# Minibinder mutants against a non-heme iron oxygenase ferredoxin subunit

The target was the ferredoxin subunit of a non-heme iron oxygenase from an Elusimicrobiota bacterium, possibly one domain of the full protein. Ferredoxin components of such enzymes carry electrons to the oxygenase.

Target sequence: MASKIKLAPESAIKEGQTYVYDVLENKKKVALRRLDGKIYAFEDRCSHDDGELASGPVLENCMIECPRHGARFNIKTGKVLRMPAVVDIETYPVNIKEGDVWIEMPADAG

The site combined strand residues M63, E65, G70 and R72 with loop residues R68, H69 and K79 to D88. Much of that loop, from V80 to V87, is hydrophobic, but R82 interrupts it, and K79 and D88 add charge at its ends.

The binder was a 92-residue minibinder that met this site with two helices and the loop after the first.

Starting binder, the first current lead: GRSRRFVREMRRFMEEFLILARILYRNGELDNPEEVVEMNSEYLREFYPELSEEEIEFLADFMREVIAHAGSPEGDEVVERYKRLYERRFGR

The two are predicted to dock like this:
């Protein structure tokens, strides 16, 4: 069963900054990042070593680079792009409702 | 030549790169193979700075050949061959 979760006012999400939220009773961390005006939501967990991903730099073509060992992922799709990770990460649809950022978490997300 | 421990690290990189290449193939992310090679060469330089330029070129050739076989079982044999070649050329 999919869950819809309110994370923050849209106005709180500044361009080029990363915001991390604990969701599902602290079972999962979700990162929000605004790129060229649009907000993306992705799992704040590097699939290589389960470390935090969201503090890493965002590169060209919506890639984020894990700060621990340099694995890369596409923020829009979750696809793994560079060693040492070999597994995709989750991403979540974002909806702006009444000035707030909401995400959809698929069934079995947590 | 490289220590046995370092050779094991590079053999592990080769095994894991095949896993990545197969996932990239499945995900439709191999349209530009040289970009994949460049990205992973950058990773190698950053996280294994003791690698010589000769070793980086060797590993880039490895990555190109593995990518060429990402959709086939032949990739396993490519990995095994390059693991032996690496140890012979750069090992103690």
């Amino acid at each position: 069963m999919a869950s819809k979760i309110k994370l923050a006012p849209e106005s709180a999400i500044k361009e080029g900054q990363t915001y991390v939220y604990d969701v599902l009773e602290n079972k999962k961390k979700v990162a929000l990042r605004r790129l060229d005006g649009k907000i993306y939501a992705f799992e704040d967990r590097c699939s290589h070593d389960d470390g935090e991903l969201a503090s890493g730099p965002v590169l060209e073509n919506c890639m984020i680079e894990c700060p621990r060992h340099g694995a890369r992922f596409n923020i829009k799709t979750g696809k793994v792009l560079r060693m040492p990770a070999v597994v995709d990460i989750e991403t979540y649809p974002v909806n702006i409702k009444e000035g707030d950022v909401w995400i959809e978490m698929p069934a079995d997300a947590g | 030549g490289r220590s046995r421990r370092f050779v094991r690290e590079m053999r592990r990189f080769m095994e894991e790169f095949l896993i990545l290449a197969r996932i990239l193939y499945r995900n439709g992310e191999l349209d530009n193979p040289e970009e994949v090679v460049e990205m992973n060469s950058e990773y190698l330089r950053e996280f294994y700075p003791e690698l010589s330029e000769e070793e980086i070129e060797f590993l880039a050739d490895f990555m190109r050949e593995v990518i060429a076989h990402a959709g086939s079982p032949e990739g396993d044999e490519v990995v095994e061959r390059y693991k032996r070649l690496y140890e012979r050329r750069f090992g103690r």

No laboratory measurements were made: the structures and the binding effects are all computed predictions. Each mutant was built on the current lead and replaced it only if it was predicted to be better.

## 1. L20E and M39S

The mutations were L to E at position 20, in helix 1, and M to S at position 39, in helix 2. L20 had touched target V80, R82 and M83. M39 had touched R72 and R82, with a backbone hydrogen bond to R82.

The mutant came out far behind in the prediction, and the lead stayed. Neither new side chain could be placed reliably. A likely reason is that E20 put a charge where L20 had met largely hydrophobic residues, though the pair was not separated.

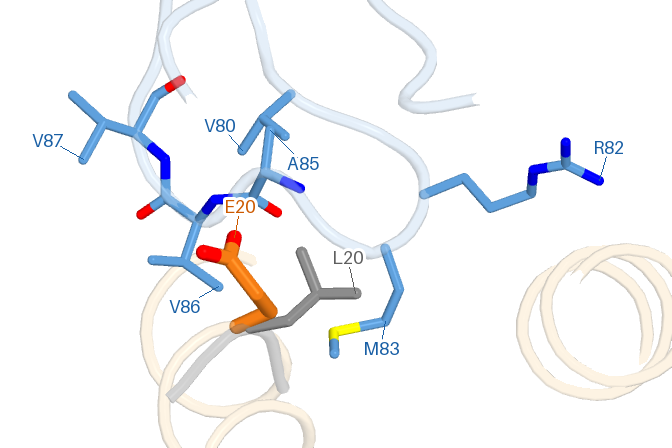
Close-up of L20E laid onto the earlier design's pose, with the old side chain in gray, the new one in orange and target residues V80, R82, M83, A85, V86 and V87 in blue. In every panel, a dashed line is a polar contact in that particular model; the discussion ignores those that don't recur across predictions.

## 2. M39W and Y43N

Both mutations were in helix 2: M to W at position 39 and Y to N at position 43. M39 had its contacts with target R72 and R82, while Y43 lay against R82, M83 and P84.

The predicted effect was strongly negative, so the lead was kept. The model gave no dependable position for W39 or N43. N43 lacked the aromatic ring of Y43, and W39 was much bulkier than M39; either may have contributed.

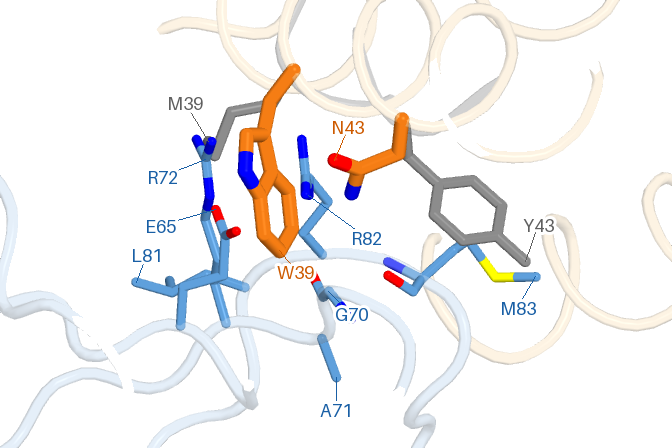
Close-up of M39W and Y43N laid onto the earlier design's pose, near target residues E65, G70, A71, R72, L81, R82 and M83.

## 3. E29D and N40Y

E to D at position 29, in the loop after helix 1, was paired with N to Y at position 40, in helix 2. E29 had touched target K79 and L81 and formed a salt bridge with K79. The N40 side chain had hydrogen-bonded to the backbone of M83 and touched that residue.

This mutant was predicted to destabilize the complex severely, and it was dropped. Neither replacement had a trustworthy pose. Y40 was much larger than N40, which may have disturbed the contact with M83, but E29D could also have contributed.

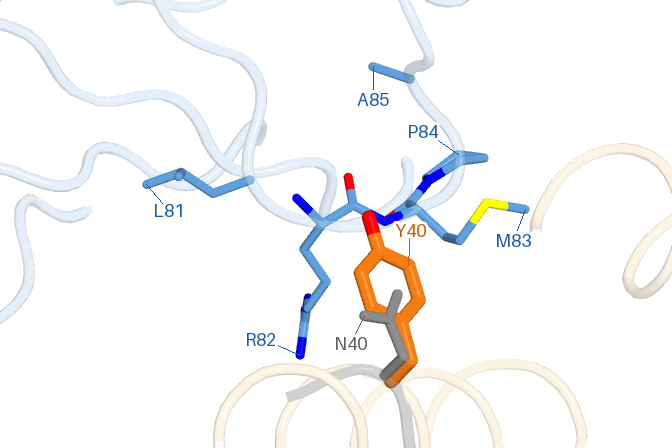
Close-up of N40Y laid onto the earlier design's pose, near target residues L81, R82, M83, P84 and A85.

## 4. I19T and Y43L

I to T at position 19, in helix 1, came with Y to L at position 43, in helix 2. I19 had touched target V86; Y43 had its contacts with R82, M83 and P84.

By the computed score the mutant was far inferior, and the lead did not change. The positions of T19 and L43 were both uncertain. L43 was hydrophobic but not aromatic, so the lost ring is a plausible cause, with the share of I19T unknown.

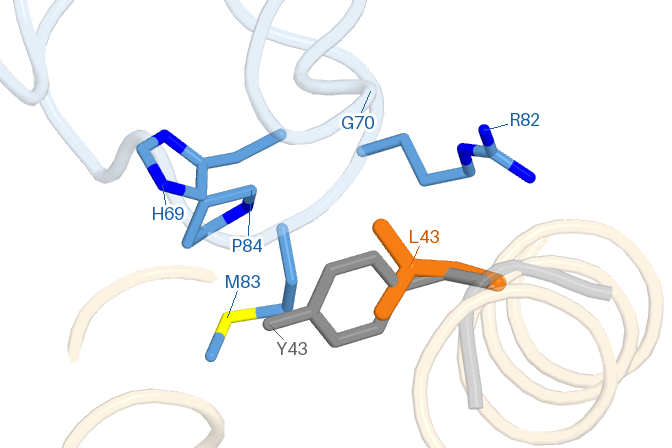
Close-up of Y43L near target residues H69, G70, R82, M83 and P84.

## 5. E16D

The single mutation was E to D at position 16, in helix 1, where E16 had touched target M83.

The prediction showed essentially no change, and the mutation was not carried forward. D16 still touched M83. Elsewhere, binder L24 gained contact with L81 and M39 with M63. Keeping the same charge on a slightly shorter side chain probably explains the small effect.

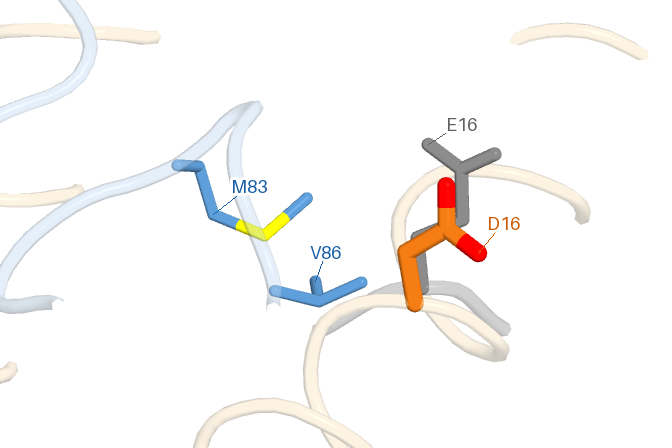
Close-up of E16D near target residues M83 and V86.

## 6. M39S and F47A

In helix 2, M became S at position 39 and F became A at position 47. M39 had touched target R72 and R82 and made its backbone hydrogen bond to R82. F47 had touched H69 and G70.

The mutant scored level with the current lead in the prediction, which was therefore retained. S39 hydrogen-bonded to R72 and kept the backbone bond to R82, whereas A47 had no lasting target contact. The polar S39 may have offset some of the lost hydrophobic surface.

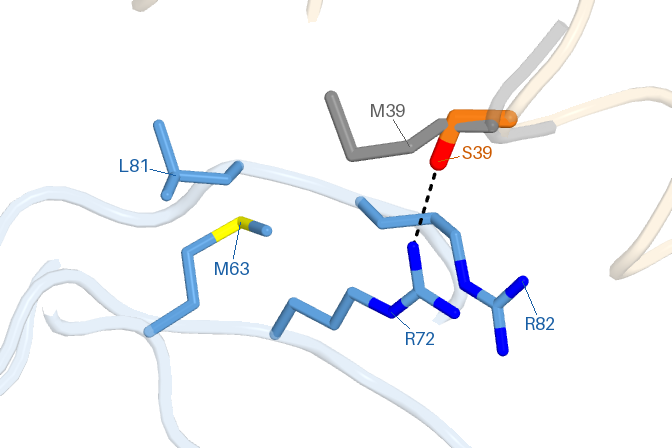
Close-up of M39S near target residues M63, R72, L81 and R82.

## 7. I23N

I to N at position 23, in helix 1, was made alone. I23 had touched target V86.

The mutant came out ahead in the prediction and became the current lead. The N23 side chain hydrogen-bonded to the backbone of V86. Binder L20 also gained contact with V86, M39 with M63, and N40 with R82. The polar side chain probably helped by adding a hydrogen bond that I could not make.

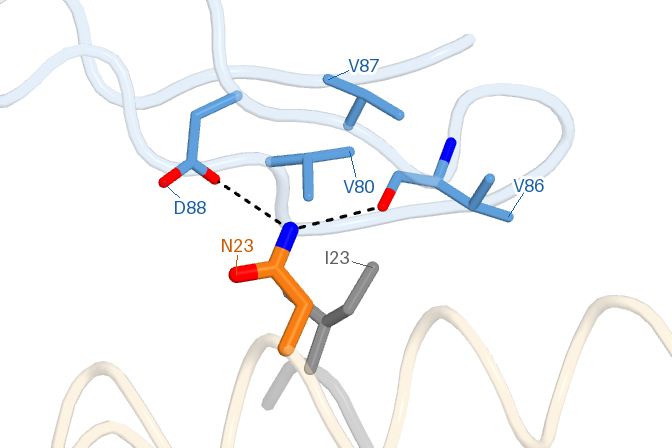
Close-up of I23N near target residues V80, V86, V87 and D88.

## 8. L20W and N23Y

Two helix 1 positions changed: L to W at 20 and N to Y at 23. In the current lead, L20 touched target V80, M83 and V86, and the N23 side chain hydrogen-bonded to the backbone of V86.

The predicted effect was negative and large, so N23 and L20 stayed. Neither aromatic side chain settled into a reliable pose. Both were much larger than the residues they replaced, and crowding is a reasonable inference, but the two mutations cannot be told apart.

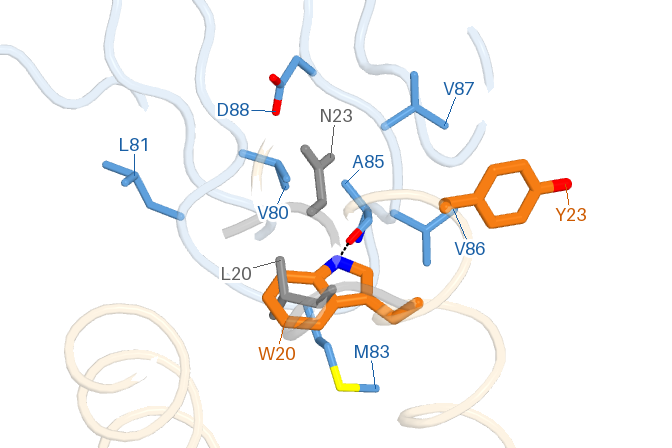
Close-up of L20W and N23Y near target residues V80, L81, M83, A85, V86, V87 and D88.

## 9. Y43H and E46L

In helix 2, Y became H at position 43 and E became L at position 46. Y43 touched target R82, M83 and P84, and E46 formed a salt bridge with R82.

The mutant was predicted to be far weaker than the lead and was rejected. H43 kept all three contacts and added a side-chain hydrogen bond to the backbone of M83. L46, however, only grazed R82, and binder L20 lost M83. Losing the negative charge opposite R82 is the clearest likely cost.

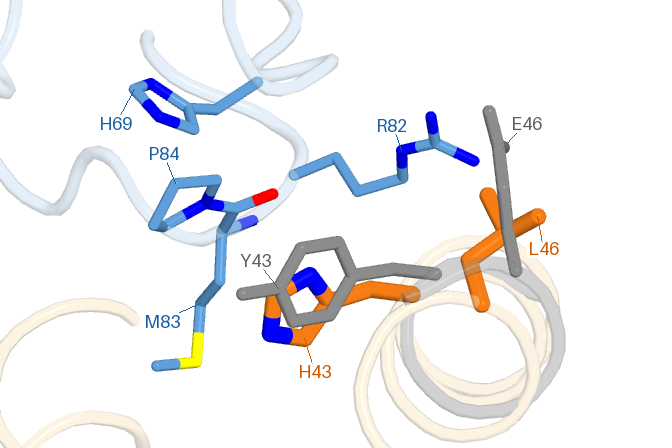
Close-up of Y43H and E46L near target residues H69, R82, M83 and P84.

## 10. E16D and L20F

The helix 1 mutations were E to D at position 16 and L to F at position 20. E16 touched target M83; L20 touched V80, M83 and V86.

This pair was superior by the computed score and was carried forward as the current lead. F20 reached V80, L81, R82, M83 and V86, while D16 made only slight contact with M83 and V86. Binder N40 exchanged its contact with R82 for one with M83. The larger hydrophobic F20 is the likelier contributor, since E16D alone had changed little in the starting design.

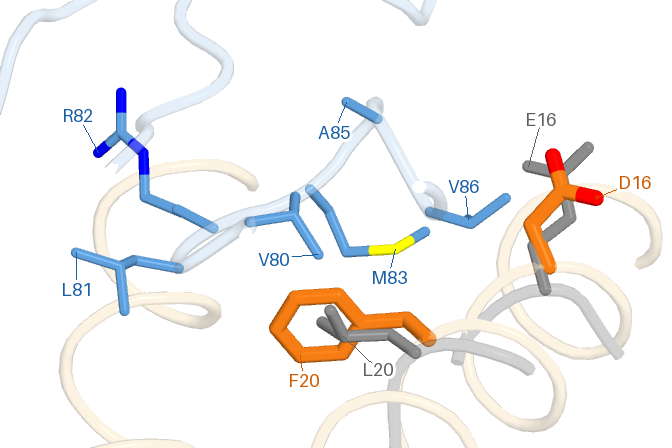
Close-up of L20F and E16D near target residues V80, L81, R82, M83, A85 and V86.

## 11. I19K

The mutation was I to K at position 19, in helix 1. I19 touched target V86.

The predicted score was nearly unchanged, and I19 remained in the lead. K19 still touched V86. The long carbon chain of K can make hydrophobic contact despite its charged end, which may be why the swap was tolerated.

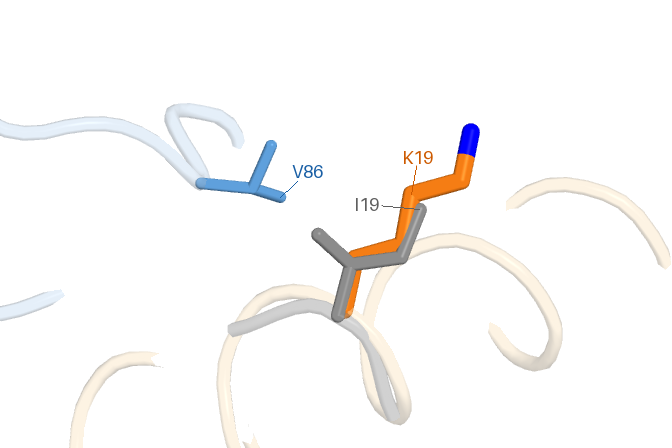
Close-up of I19K near target residue V86.

## 12. F13H and E46M

F to H at position 13, in helix 1, was joined by E to M at position 46, in helix 2. F13 touched target M83. E46 formed a salt bridge with R82, although it also sat near the like-charged E65.

The mutant came out behind in the prediction, and the lead held. H13 still touched M83, but M46 had no stable target contact, and binder N23 lost a hydrogen bond to D88. The uncharged M46 could not replace the salt bridge, a probable but not isolated cause.

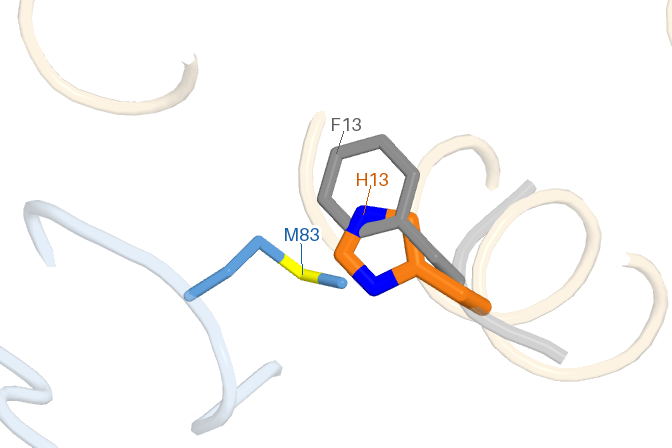
Close-up of F13H near target residue M83.

## 13. N40M and Y43Q

N to M at position 40 and Y to Q at position 43 both fell in helix 2. The N40 side chain hydrogen-bonded to the backbone of target M83 and touched that residue; Y43 touched R82, M83 and P84.

The complex was predicted to be greatly destabilized, so both original residues stayed. The model was unsure where either new side chain belonged. M40 could not make the side-chain hydrogen bond of N40, and Q43 had no aromatic ring; both losses may have mattered.

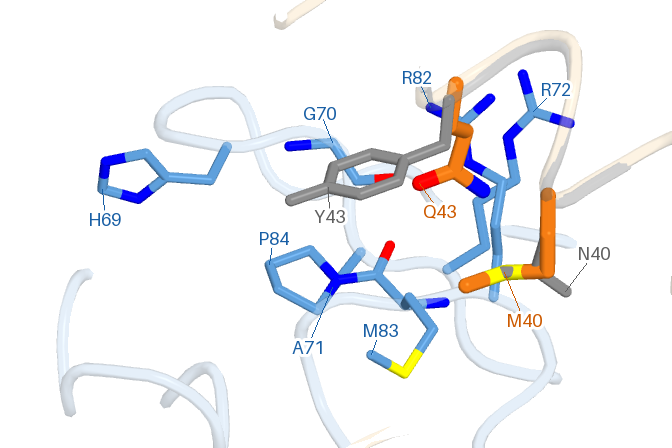
Close-up of Y43Q and N40M laid onto the earlier design's pose, near target residues H69, G70, A71, R72, R82, M83 and P84.

## 14. D16W and N40M

D to W at position 16, in helix 1, was combined with N to M at position 40, in helix 2. D16 made slight contact with target M83 and V86. N40 had its side-chain hydrogen bond to the backbone of M83.

The mutant was far inferior by the computed score and went no further. No secure pose emerged for W16 or M40. The bulk of W16 and the missing polar group at position 40 are both credible reasons, and the pair leaves them unresolved.

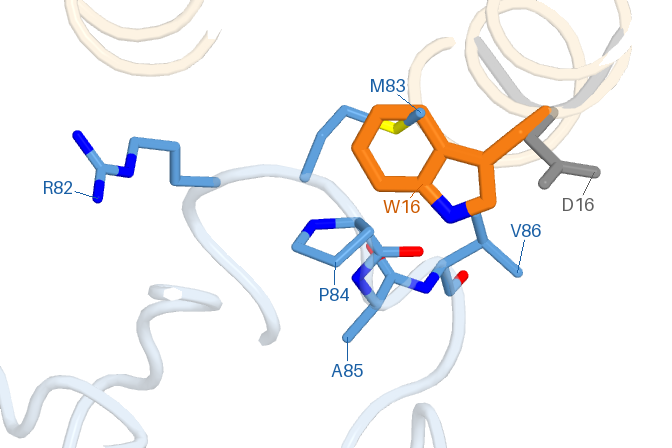
Close-up of D16W laid onto the earlier design's pose, near target residues R82, M83, P84, A85 and V86.

## 15. N23T and E29T

The mutations were N to T at position 23, in helix 1, and E to T at position 29, in the following loop. The N23 side chain hydrogen-bonded to the backbone of target V86 and to D88. E29 touched K79 and formed a salt bridge with it.

The mutant was predicted to stabilize the complex further and became the current lead. T23 kept the hydrogen bond to V86 and touched V80, while T29 had only marginal contact with K79. Binder E42 gained a salt bridge with R82. T23, being both polar and partly hydrophobic, suited this spot, but the gain cannot be assigned to one mutation.

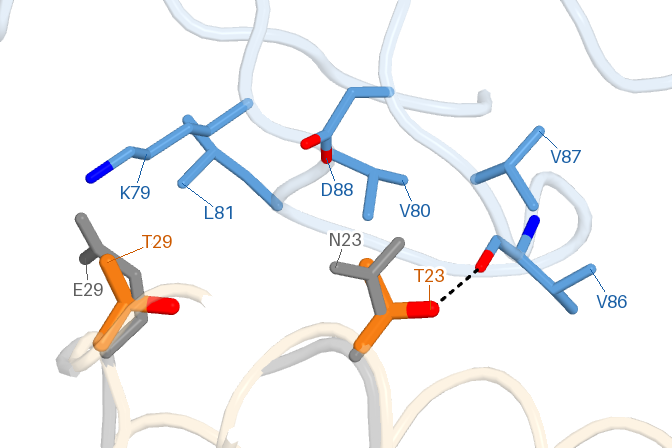
Close-up of N23T and E29T near target residues K79, V80, L81, V86, V87 and D88.

## 16. N27F

N to F at position 27, in helix 1, was made alone. N27 touched target K79, made a backbone hydrogen bond to it, and hydrogen-bonded to D88.

The predicted effect was strongly negative, and N27 was retained. F27 still touched K79, and binder T29 gained contact with K79, but both hydrogen bonds were gone. A nonpolar side chain could not replace the polar link to D88, which probably contributed to the loss.

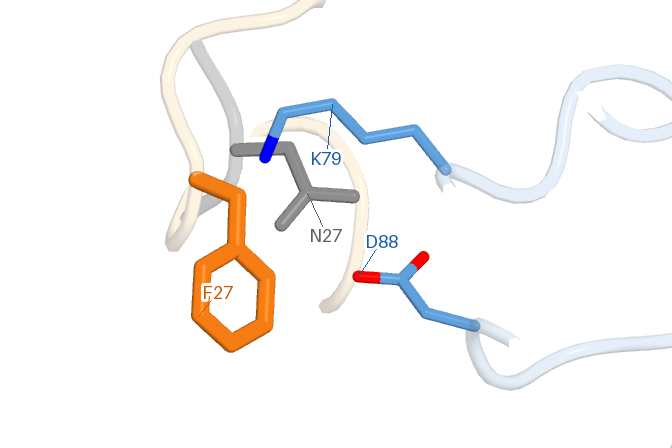
Close-up of N27F near target residues K79 and D88.

## The final lead

The best design overall was the mutant from trial 15, carrying E16D, L20F, I23T and E29T relative to the start. It was predicted to be far better than the starting binder, with a confidently modelled interface.

Final binder sequence: GRSRRFVREMRRFMEDFLIFARTLYRNGTLDNPEEVVEMNSEYLREFYPELSEEEIEFLADFMREVIAHAGSPEGDEVVERYKRLYERRFGR

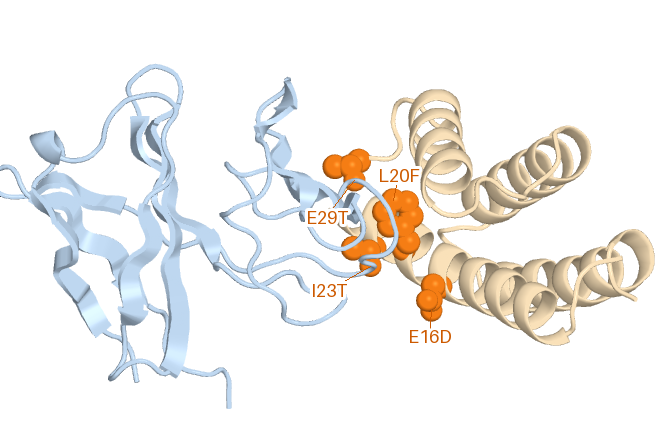
The whole final complex, with the target in pale blue, the binder in pale orange and the side chains that differ from the start as orange spheres.

## What this target wants from a binder

The predictions favor a hydrophobic helix 1 face against target V80, M83 and V86. F at position 20 made the broadest contact, whereas the mutants with E or W there fell far behind, each alongside a second mutation. F13 and F17 also touched M83, but F17 was never varied.

Beside that face, small polar residues did well at position 23: N helped on its own, and T was part of a further gain. N27 deserves keeping, since its replacement by F alone was heavily penalized.

On helix 2, the predictions favor N at position 40 and Y at position 43. Every mutant that changed either one scored far worse, although always as part of a pair. Acidic residues suit the arginines: E42 paired with R72 and R82, and E46 with R82. Both mutants that replaced E46 with a hydrophobic residue scored worse, again with partners.

Other positions looked more forgiving. D replaced E at position 16 with little change, and K did the same for I at position 19. Losing F47 alongside M39S also cost little. The salt bridge from E29 to K79 was not essential, as T29 belonged to the best design.

The main things to avoid are charge at position 20, oversized aromatics at crowded helix positions, and trading the polar groups of N27, N40 or E46 for hydrophobic bulk.